# Side-chain swaps in a nanobody designed against a GreA/GreB domain protein

The target was a transcription elongation factor GreA/GreB C-terminal domain-containing protein from a Chloroflexota bacterium, possibly represented here by a single domain. The site spanned strands, loops and helices and mixed nonpolar, polar and charged side chains.

Target sequence: MTTIVCDRDTVKVGSRVRVLFSDGEEEYTIVGVEDADAVSRRISMESPLAVALLGHGAGEQVKVRAPGGLRAVTILDIASIY

Starting binder, a 124-residue nanobody: QVQLVESGGGLVQAGGSLTLSCVASGRTSIIDAMGWFRQAPGKEREFVAAIDLIDGSINYADSVKGRFTISRDDAKNTVYLQMNSLKPEETAVYYCAAQNFFGRADRENDYAYWGQGTQVTVSS

In silico complex, binder last:
Amino acid sequence: MTTIVCDRDTVKVGSRVRVLFSDGEEEYTIVGVEDADAVSRRISMESPLAVALLGHGAGEQVKVRAPGGLRAVTILDIASIY
Amino acid sequence: QVQLVESGGGLVQAGGSLTLSCVASGRTSIIDAMGWFRQAPGKEREFVAAIDLIDGSINYADSVKGRFTISRDDAKNTVYLQMNSLKPEETAVYYCAAQNFFGRADRENDYAYWGQGTQVTVSS
Repeated sequence: MTTIVCDRDTVKVGSRVRVLFSDGEEEYTIVGVEDADAVSRRISMESPLAVALLGHGAGEQVKVRAPGGLRAVTILDIASIY
Repeated sequence: QVQLVESGGGLVQAGGSLTLSCVASGRTSIIDAMGWFRQAPGKEREFVAAIDLIDGSINYADSVKGRFTISRDDAKNTVYLQMNSLKPEETAVYYCAAQNFFGRADRENDYAYWGQGTQVTVSS
């Protein structure tokens, strides 16, 4: 009996995503470009962080360019509207 | 977690020069860009200049091109705004701002961190 892997828990526009950087946790909501509000942690779907996160699931690590090189970002939790 | 502190504001005669500084402290490793916005009395806050801290690219508002220069000193976590040929209409509170994950340089809603502002007054 093979365990079913549900792909519905991947990062999408509208997802609230908790992530881990080397120096702490952050939580972001991925939104449309016109709805971005960085003070409120609502980041545009076109931002490099959002682009790197979209389509990935909890437990996955993605890389984002930062000063000093690539920064590892681990997805801890995804809250989907659906 | 990131603090931005502006300095260098003050009173200057029209045609004069002024340099603003913004020192970043705290979790500065997450800052990907820094920029300057200004707000004149009774007006909306507007973009002035920004610098991408990864590739060094620079953006200016059209109204300040050729007169203002943004620069950085990575060793001091400081960004500077050199303002030359100042005009009375550039009287405003100038704010330092930072993005922690890229957005557009000129879109204030893409900036997560903001300083308290420093007053610049340009007399005629």

All structures and binding outcomes were computer predictions, not measurements. Residues were numbered sequentially along each chain, without an antibody numbering scheme, and CDR1 to CDR3 denote the binder's recognition loops. Each design was made from, and compared with, the best binder at that point, called the parent sequence. All swaps were in the binder.

## Design 1: Tyr111Arg

Tyr111, in CDR3, only grazed target Ala38 and Val39. Following Tyr111Arg, predicted affinity fell sharply, and the swap was discarded. The variant could not be placed reliably on the target. Tyrosine may have supported the loop's shape, or a positive charge may have suited this nonpolar spot poorly.

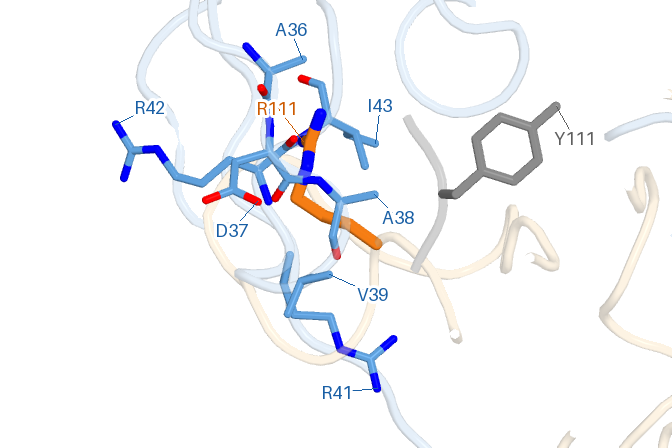
Tyr111Arg overlaid on the parent pose near target Ala38, Val39 and Arg41, with the old side chain gray, the new one orange and target residues blue. Only one of the repeated predictions is pictured each time, with dashes for its possible hydrogen bonds; the text goes by what most predictions agree on, which may be fewer bonds.

## Design 2: Ile30Trp

Ile30, in CDR1, made marginal contact with target Asp23 and Arg71. The computed verdict on Ile30Trp was neutral, so the parent sequence stayed. Tryptophan packed against target Phe21, Ala66, Arg71 and Val73, but binder Asp32 lost its salt bridge to target Arg71, which may have offset the added packing.

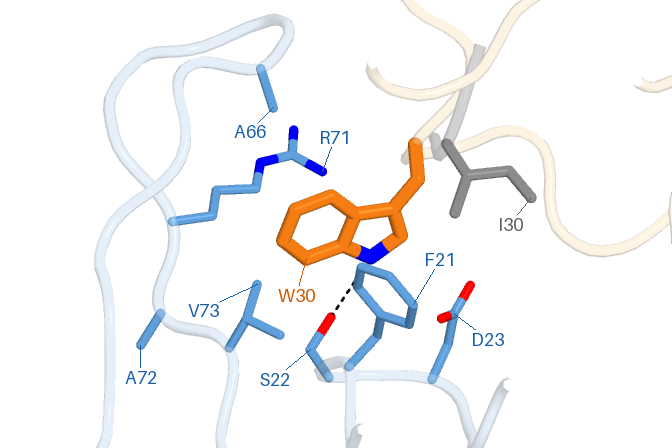
Ile30Trp with target Phe21, Ala66, Arg71 and Val73.

## Design 3: Gly103Tyr

Gly103, in CDR3, had no consistent contact with the target. Computationally, the binder carrying Gly103Tyr bound far more favorably, and it became the parent sequence. Tyrosine lay against target Ser44, Glu46, Ser47 and Pro48 and hydrogen-bonded to Glu46. Covering this surface probably outweighed losses elsewhere, including the hydrogen bond from binder Arg107 to the backbone of target Val33.

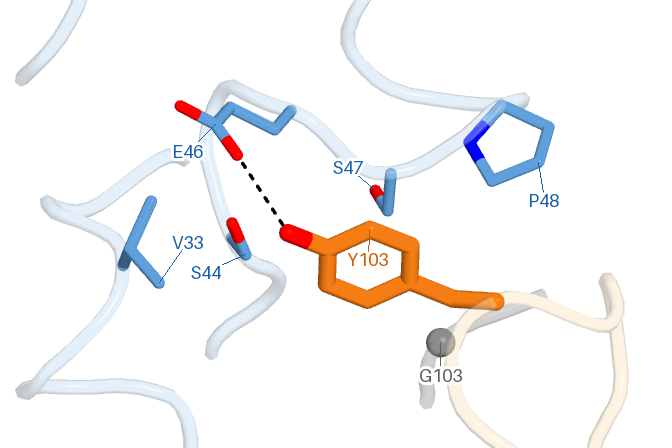
Gly103Tyr with target Ser44, Glu46, Ser47 and Pro48.

## Design 4: Arg27Glu, Leu53Gln and Tyr111Trp

Arg27, in CDR1, formed salt bridges with target Asp23 and Glu26. Leu53, in CDR2, brushed target Pro67, as Tyr111 did target Ala38 and Val39. Together, the swaps seemed to diminish predicted affinity greatly and were dropped. No dependable pose emerged. Glutamate facing two target carboxylates would plausibly be repelled, although its effect was not isolated.

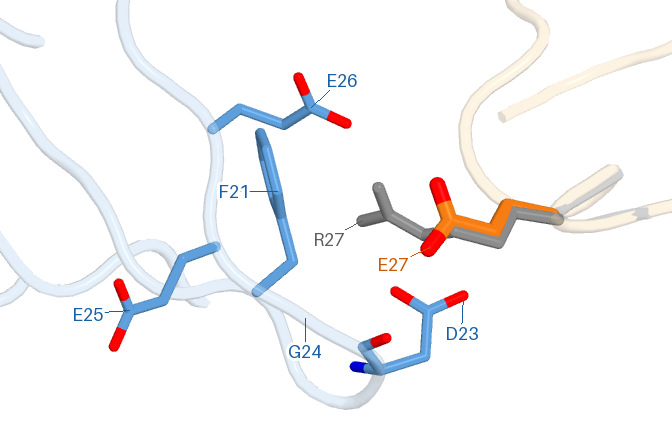
Arg27Glu overlaid on the parent pose near target Asp23 and Glu26.

## Design 5: Asn100Phe

Asn100, in CDR3, hydrogen-bonded to target Tyr28. Modelled affinity was maintained after Asn100Phe, and the parent sequence was retained. Phenylalanine packed against the same tyrosine, apparently exchanging a polar contact for a nonpolar one of similar value.

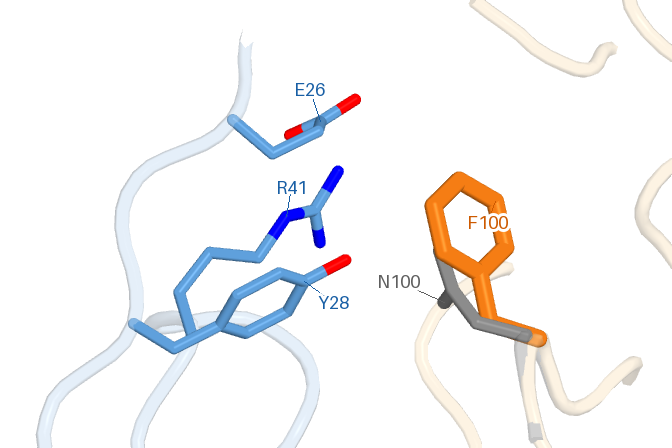
Asn100Phe with target Glu26, Tyr28 and Arg41.

## Design 6: Arg104Trp

Arg104, in CDR3, lightly touched target Val33 and Ala36. Arg104Trp registered as a large predicted loss and was rejected. Tryptophan found no stable partner on the target. The loss of such faint contacts did not explain so large an effect.

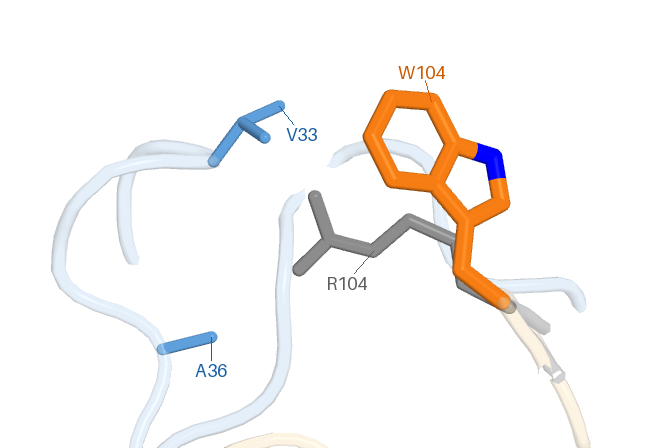
Arg104Trp with target Val33 and Ala36.

## Design 7: Ile30Trp, Asn100Phe and Phe101Leu

In the parent sequence, Ile30 rested on target Arg71, Asn100 hydrogen-bonded to target Tyr28, and CDR3 Phe101 packed against target Phe21, Leu49 and Val64. The triple variant was computed to bind more favorably, and all three swaps were carried forward.

Trp30 covered target Phe21, Ala66, Arg71 and Val73 and hydrogen-bonded to target Ser22. Phe100 met target Phe21, while Leu101 kept its predecessor's partners. All three thus converged on target Phe21, suggesting a shared hydrophobic cluster. The first two swaps had been neutral alone and the third was never tested singly, so none could be credited individually.

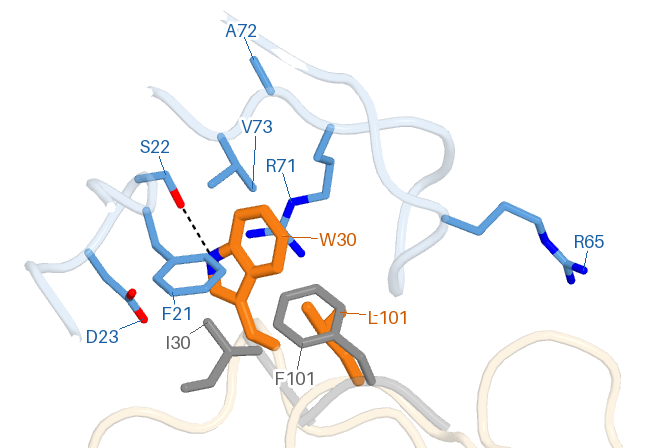
Phe101Leu and Ile30Trp with target Phe21, Ser22, Arg71 and Val73.

## Design 8: Phe102Met, Asp110Ile and Tyr113His

Within CDR3, Phe102 grazed target Pro48, Asp110 skimmed target Ala36 and Ala38, and Tyr113 hydrogen-bonded to target Arg41. The swaps appeared to weaken modelled binding severely and were not kept. The complex was too uncertain for new contacts to be assigned. Disruption of the Tyr113 hydrogen bond or of the loop's shape was possible, but neither was established.

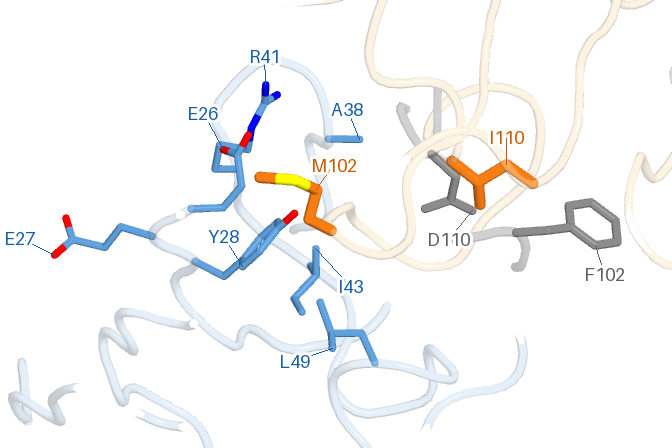
Phe102Met and Asp110Ile overlaid on the parent pose near target Tyr28, Ala38 and Arg41.

## Design 9: Trp30Arg, Asn109Arg and Tyr111Met

Trp30 occupied the patch around target Phe21, CDR3 Asn109 shared a backbone hydrogen bond with target Ala38, and Tyr111 brushed target Ala38 and Val39. After these swaps, expected affinity decreased steeply, and the parent sequence stood.

The pose shifted. Arg30 left the patch for salt bridges with target Asp23 and Glu26, Arg109 kept the backbone bond and reached target Glu34 and Ala36, and Met111 remained peripheral. The new polar contacts may not have repaid the lost aromatic packing, but any of the swaps could have contributed.

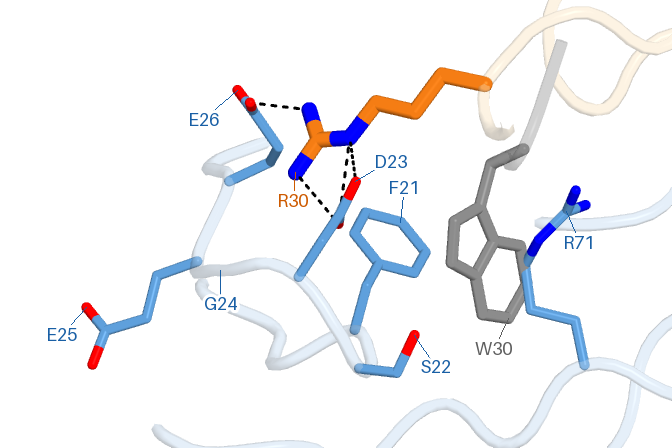
Trp30Arg with target Phe21, Asp23, Glu26 and Arg71.

## Design 10: Tyr103Gly

Tyr103 lay across target Ser44, Glu46, Ser47 and Pro48, with a hydrogen bond to Glu46. The reversion Tyr103Gly came out as a predicted loss, so tyrosine stayed. Glycine scarcely reached target Ser47 and Pro48, and new contacts from binder Leu101 and Phe102 apparently failed to compensate. This supported the value of the tyrosine in a second sequence background.

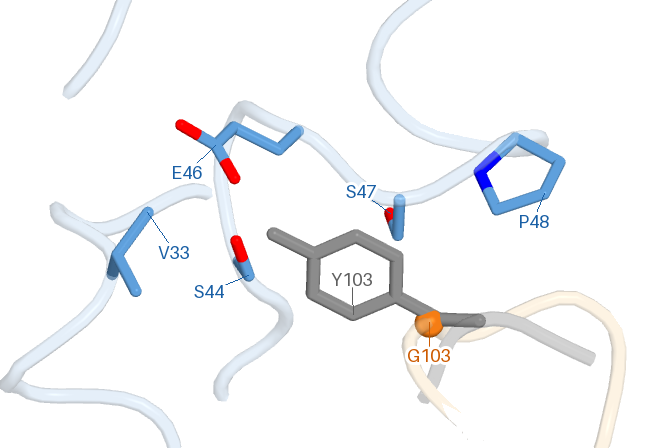
Tyr103Gly with target Ser44, Glu46, Ser47 and Pro48.

## Design 11: Phe102Arg

Phe102 made only glancing contact with target Pro48. Computationally, the binder carrying Phe102Arg bound far less favorably than the parent sequence and was set aside. Arginine touched the proline just as lightly, while binder Trp30 lost its hydrogen bond to target Ser22. A long, charged side chain without a partner may have been costly, although the contacts gave no clear explanation.

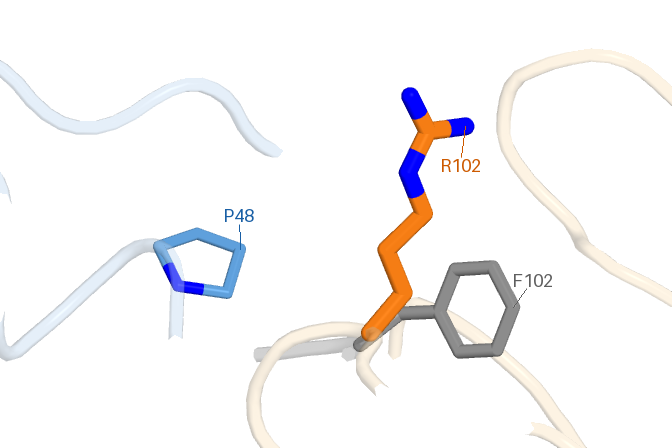
Phe102Arg with target Pro48.

## Design 12: Ile54Pro, Phe102Tyr and Tyr111His

Ile54, in CDR2, packed against target Arg65, Ala66 and Pro67. Phe102 grazed target Pro48, and Tyr111 skimmed target Ala38 and Val39. The combination seemed to reduce predicted affinity markedly and was discarded.

Pro54 retained only target Pro67, Tyr102 packed against target Tyr28, Ala38 and Ile43, and His111 stayed marginal. Binder Ser29 and Trp30 each lost a hydrogen bond. Weaker contact through CDR1 and CDR2 may have mattered, but so may replacing Tyr111, which was missing from several other poorly ranked designs.

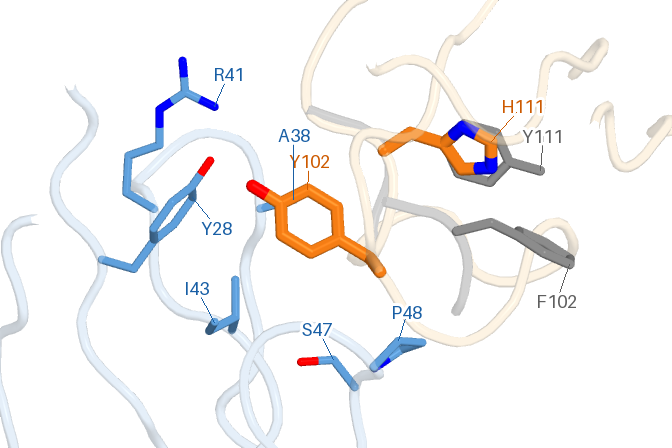
Phe102Tyr and Tyr111His with target Tyr28, Ala38, Ile43 and Pro48.

## Design 13: Asp55Glu

Asp55, in CDR2, was just within reach of target Arg65. Predicted affinity decreased following Asp55Glu, and aspartate was retained. Glutamate preserved the charge, but its extra length brought no closer contact with the arginine. The contacts left the decline unexplained.

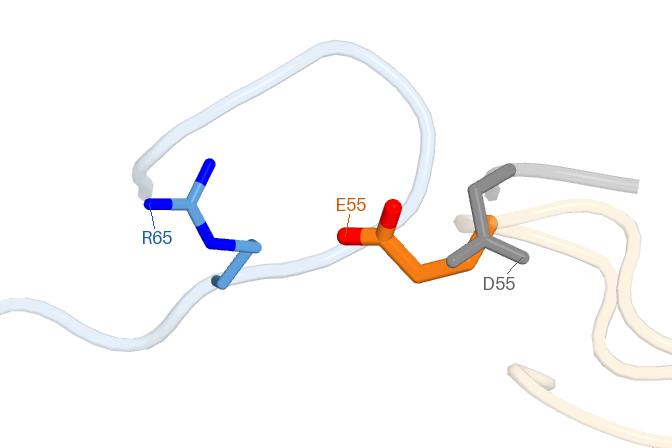
Asp55Glu with target Arg65.

## Design 14: Phe102Asn

Phe102 still only brushed target Pro48. The computed verdict on Phe102Asn was a gain, and this design became the parent sequence. Asparagine lightly touched target Ala38, Ser47 and Pro48. Hydrogen bonds appeared from binder Trp30 to target Asp23 and from binder Tyr103 to target Ser44, although the latter had also appeared in designs 11 and 13. A smaller, uncharged residue may have let the surrounding interface settle better.

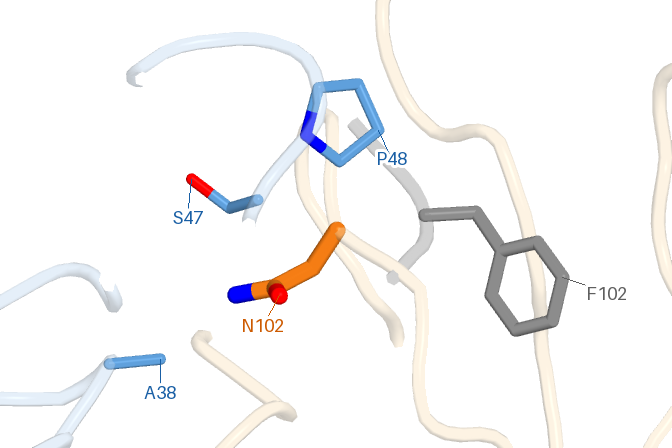
Phe102Asn with target Ala38, Ser47 and Pro48.

## Design 15: Tyr103Leu

Tyr103 now hydrogen-bonded to target Ser44 and rested on target Glu46, Ser47 and Pro48. The Tyr103Leu variant was modelled as binding less favorably and was dropped. Leucine kept only the packing against target Glu46. Hydrophobicity alone seemed insufficient on this largely polar surface, where tyrosine offered both a broad ring and a hydroxyl group.

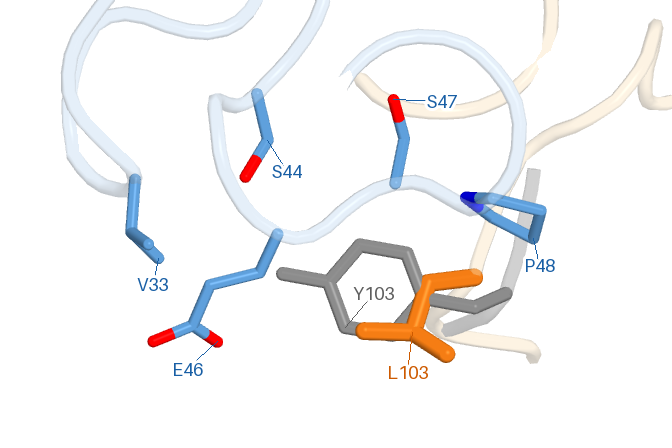
Tyr103Leu with target Ser44, Glu46, Ser47 and Pro48.

## Design 16: Phe100Met

Phe100 packed against target Phe21. Phe100Met seemed to leave predicted affinity intact, and the parent sequence was kept. Methionine preserved that packing, suggesting that a flexible nonpolar chain could stand in for the ring. Binder Trp30 lost its hydrogen bond to target Asp23, and binder Asp55 lost a salt bridge it made to target Arg65 in this parent, with no evident net cost.

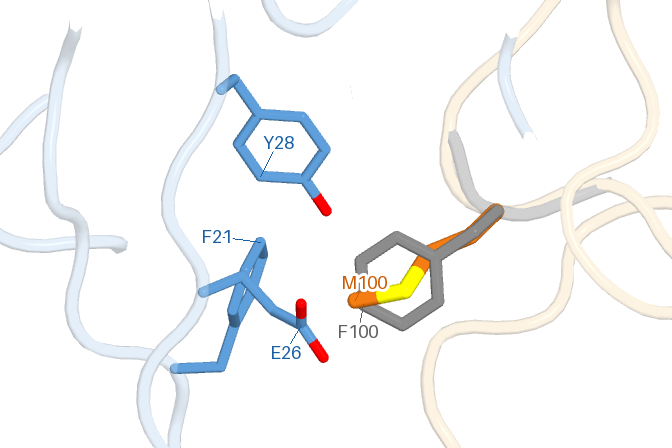
Phe100Met with target Phe21, Glu26 and Tyr28.

## Final design and target preferences

Design 14 was the best overall and was predicted to bind far better than the starting nanobody. It carried Ile30Trp, Asn100Phe, Phe101Leu, Phe102Asn and Gly103Tyr.

Final sequence: QVQLVESGGGLVQAGGSLTLSCVASGRTSWIDAMGWFRQAPGKEREFVAAIDLIDGSINYADSVKGRFTISRDDAKNTVYLQMNSLKPEETAVYYCAAQFLNYRADRENDYAYWGQGTQVTVSS

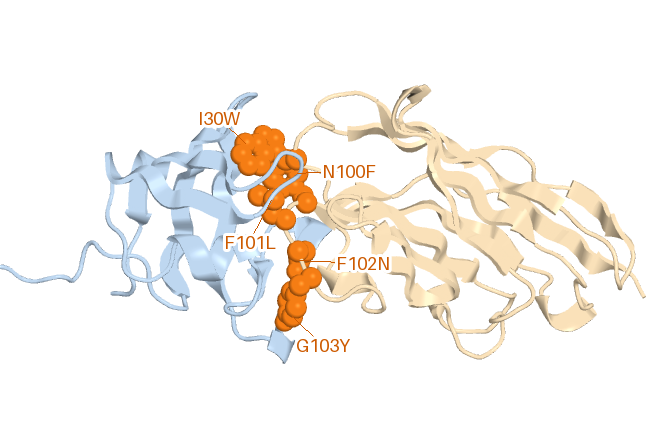
The whole final complex, with the target pale blue, the binder pale orange and side chains that differ from the start as orange spheres.

The predictions most clearly favored tyrosine at binder position 103, where it covered the target surface around Ser44 and Pro48 and outperformed glycine and leucine. They also favored, as a set, Trp30, Leu101 and a nonpolar residue at position 100, either phenylalanine or methionine, around target Phe21. At binder position 102, small, neutral asparagine was preferred to phenylalanine.

Around these positions, the favored binder kept positive Arg27 against target Asp23 and Glu26, nonpolar Ile54 along target Arg65 to Pro67, and short, acidic Asp55 beside target Arg65. Binder Ser29, Tyr113 and the Asn109 backbone hydrogen-bonded to target Asp23, Arg41 and Ala38, respectively. Of these binder residues, only Asp55 was tested alone.

The predictions argued against arginine at binder positions 102 and 111, tryptophan at 104 and glutamate at 55. They favored keeping Arg104 and Tyr111 despite their sparse target contacts, since every design that replaced either was computed to bind far worse.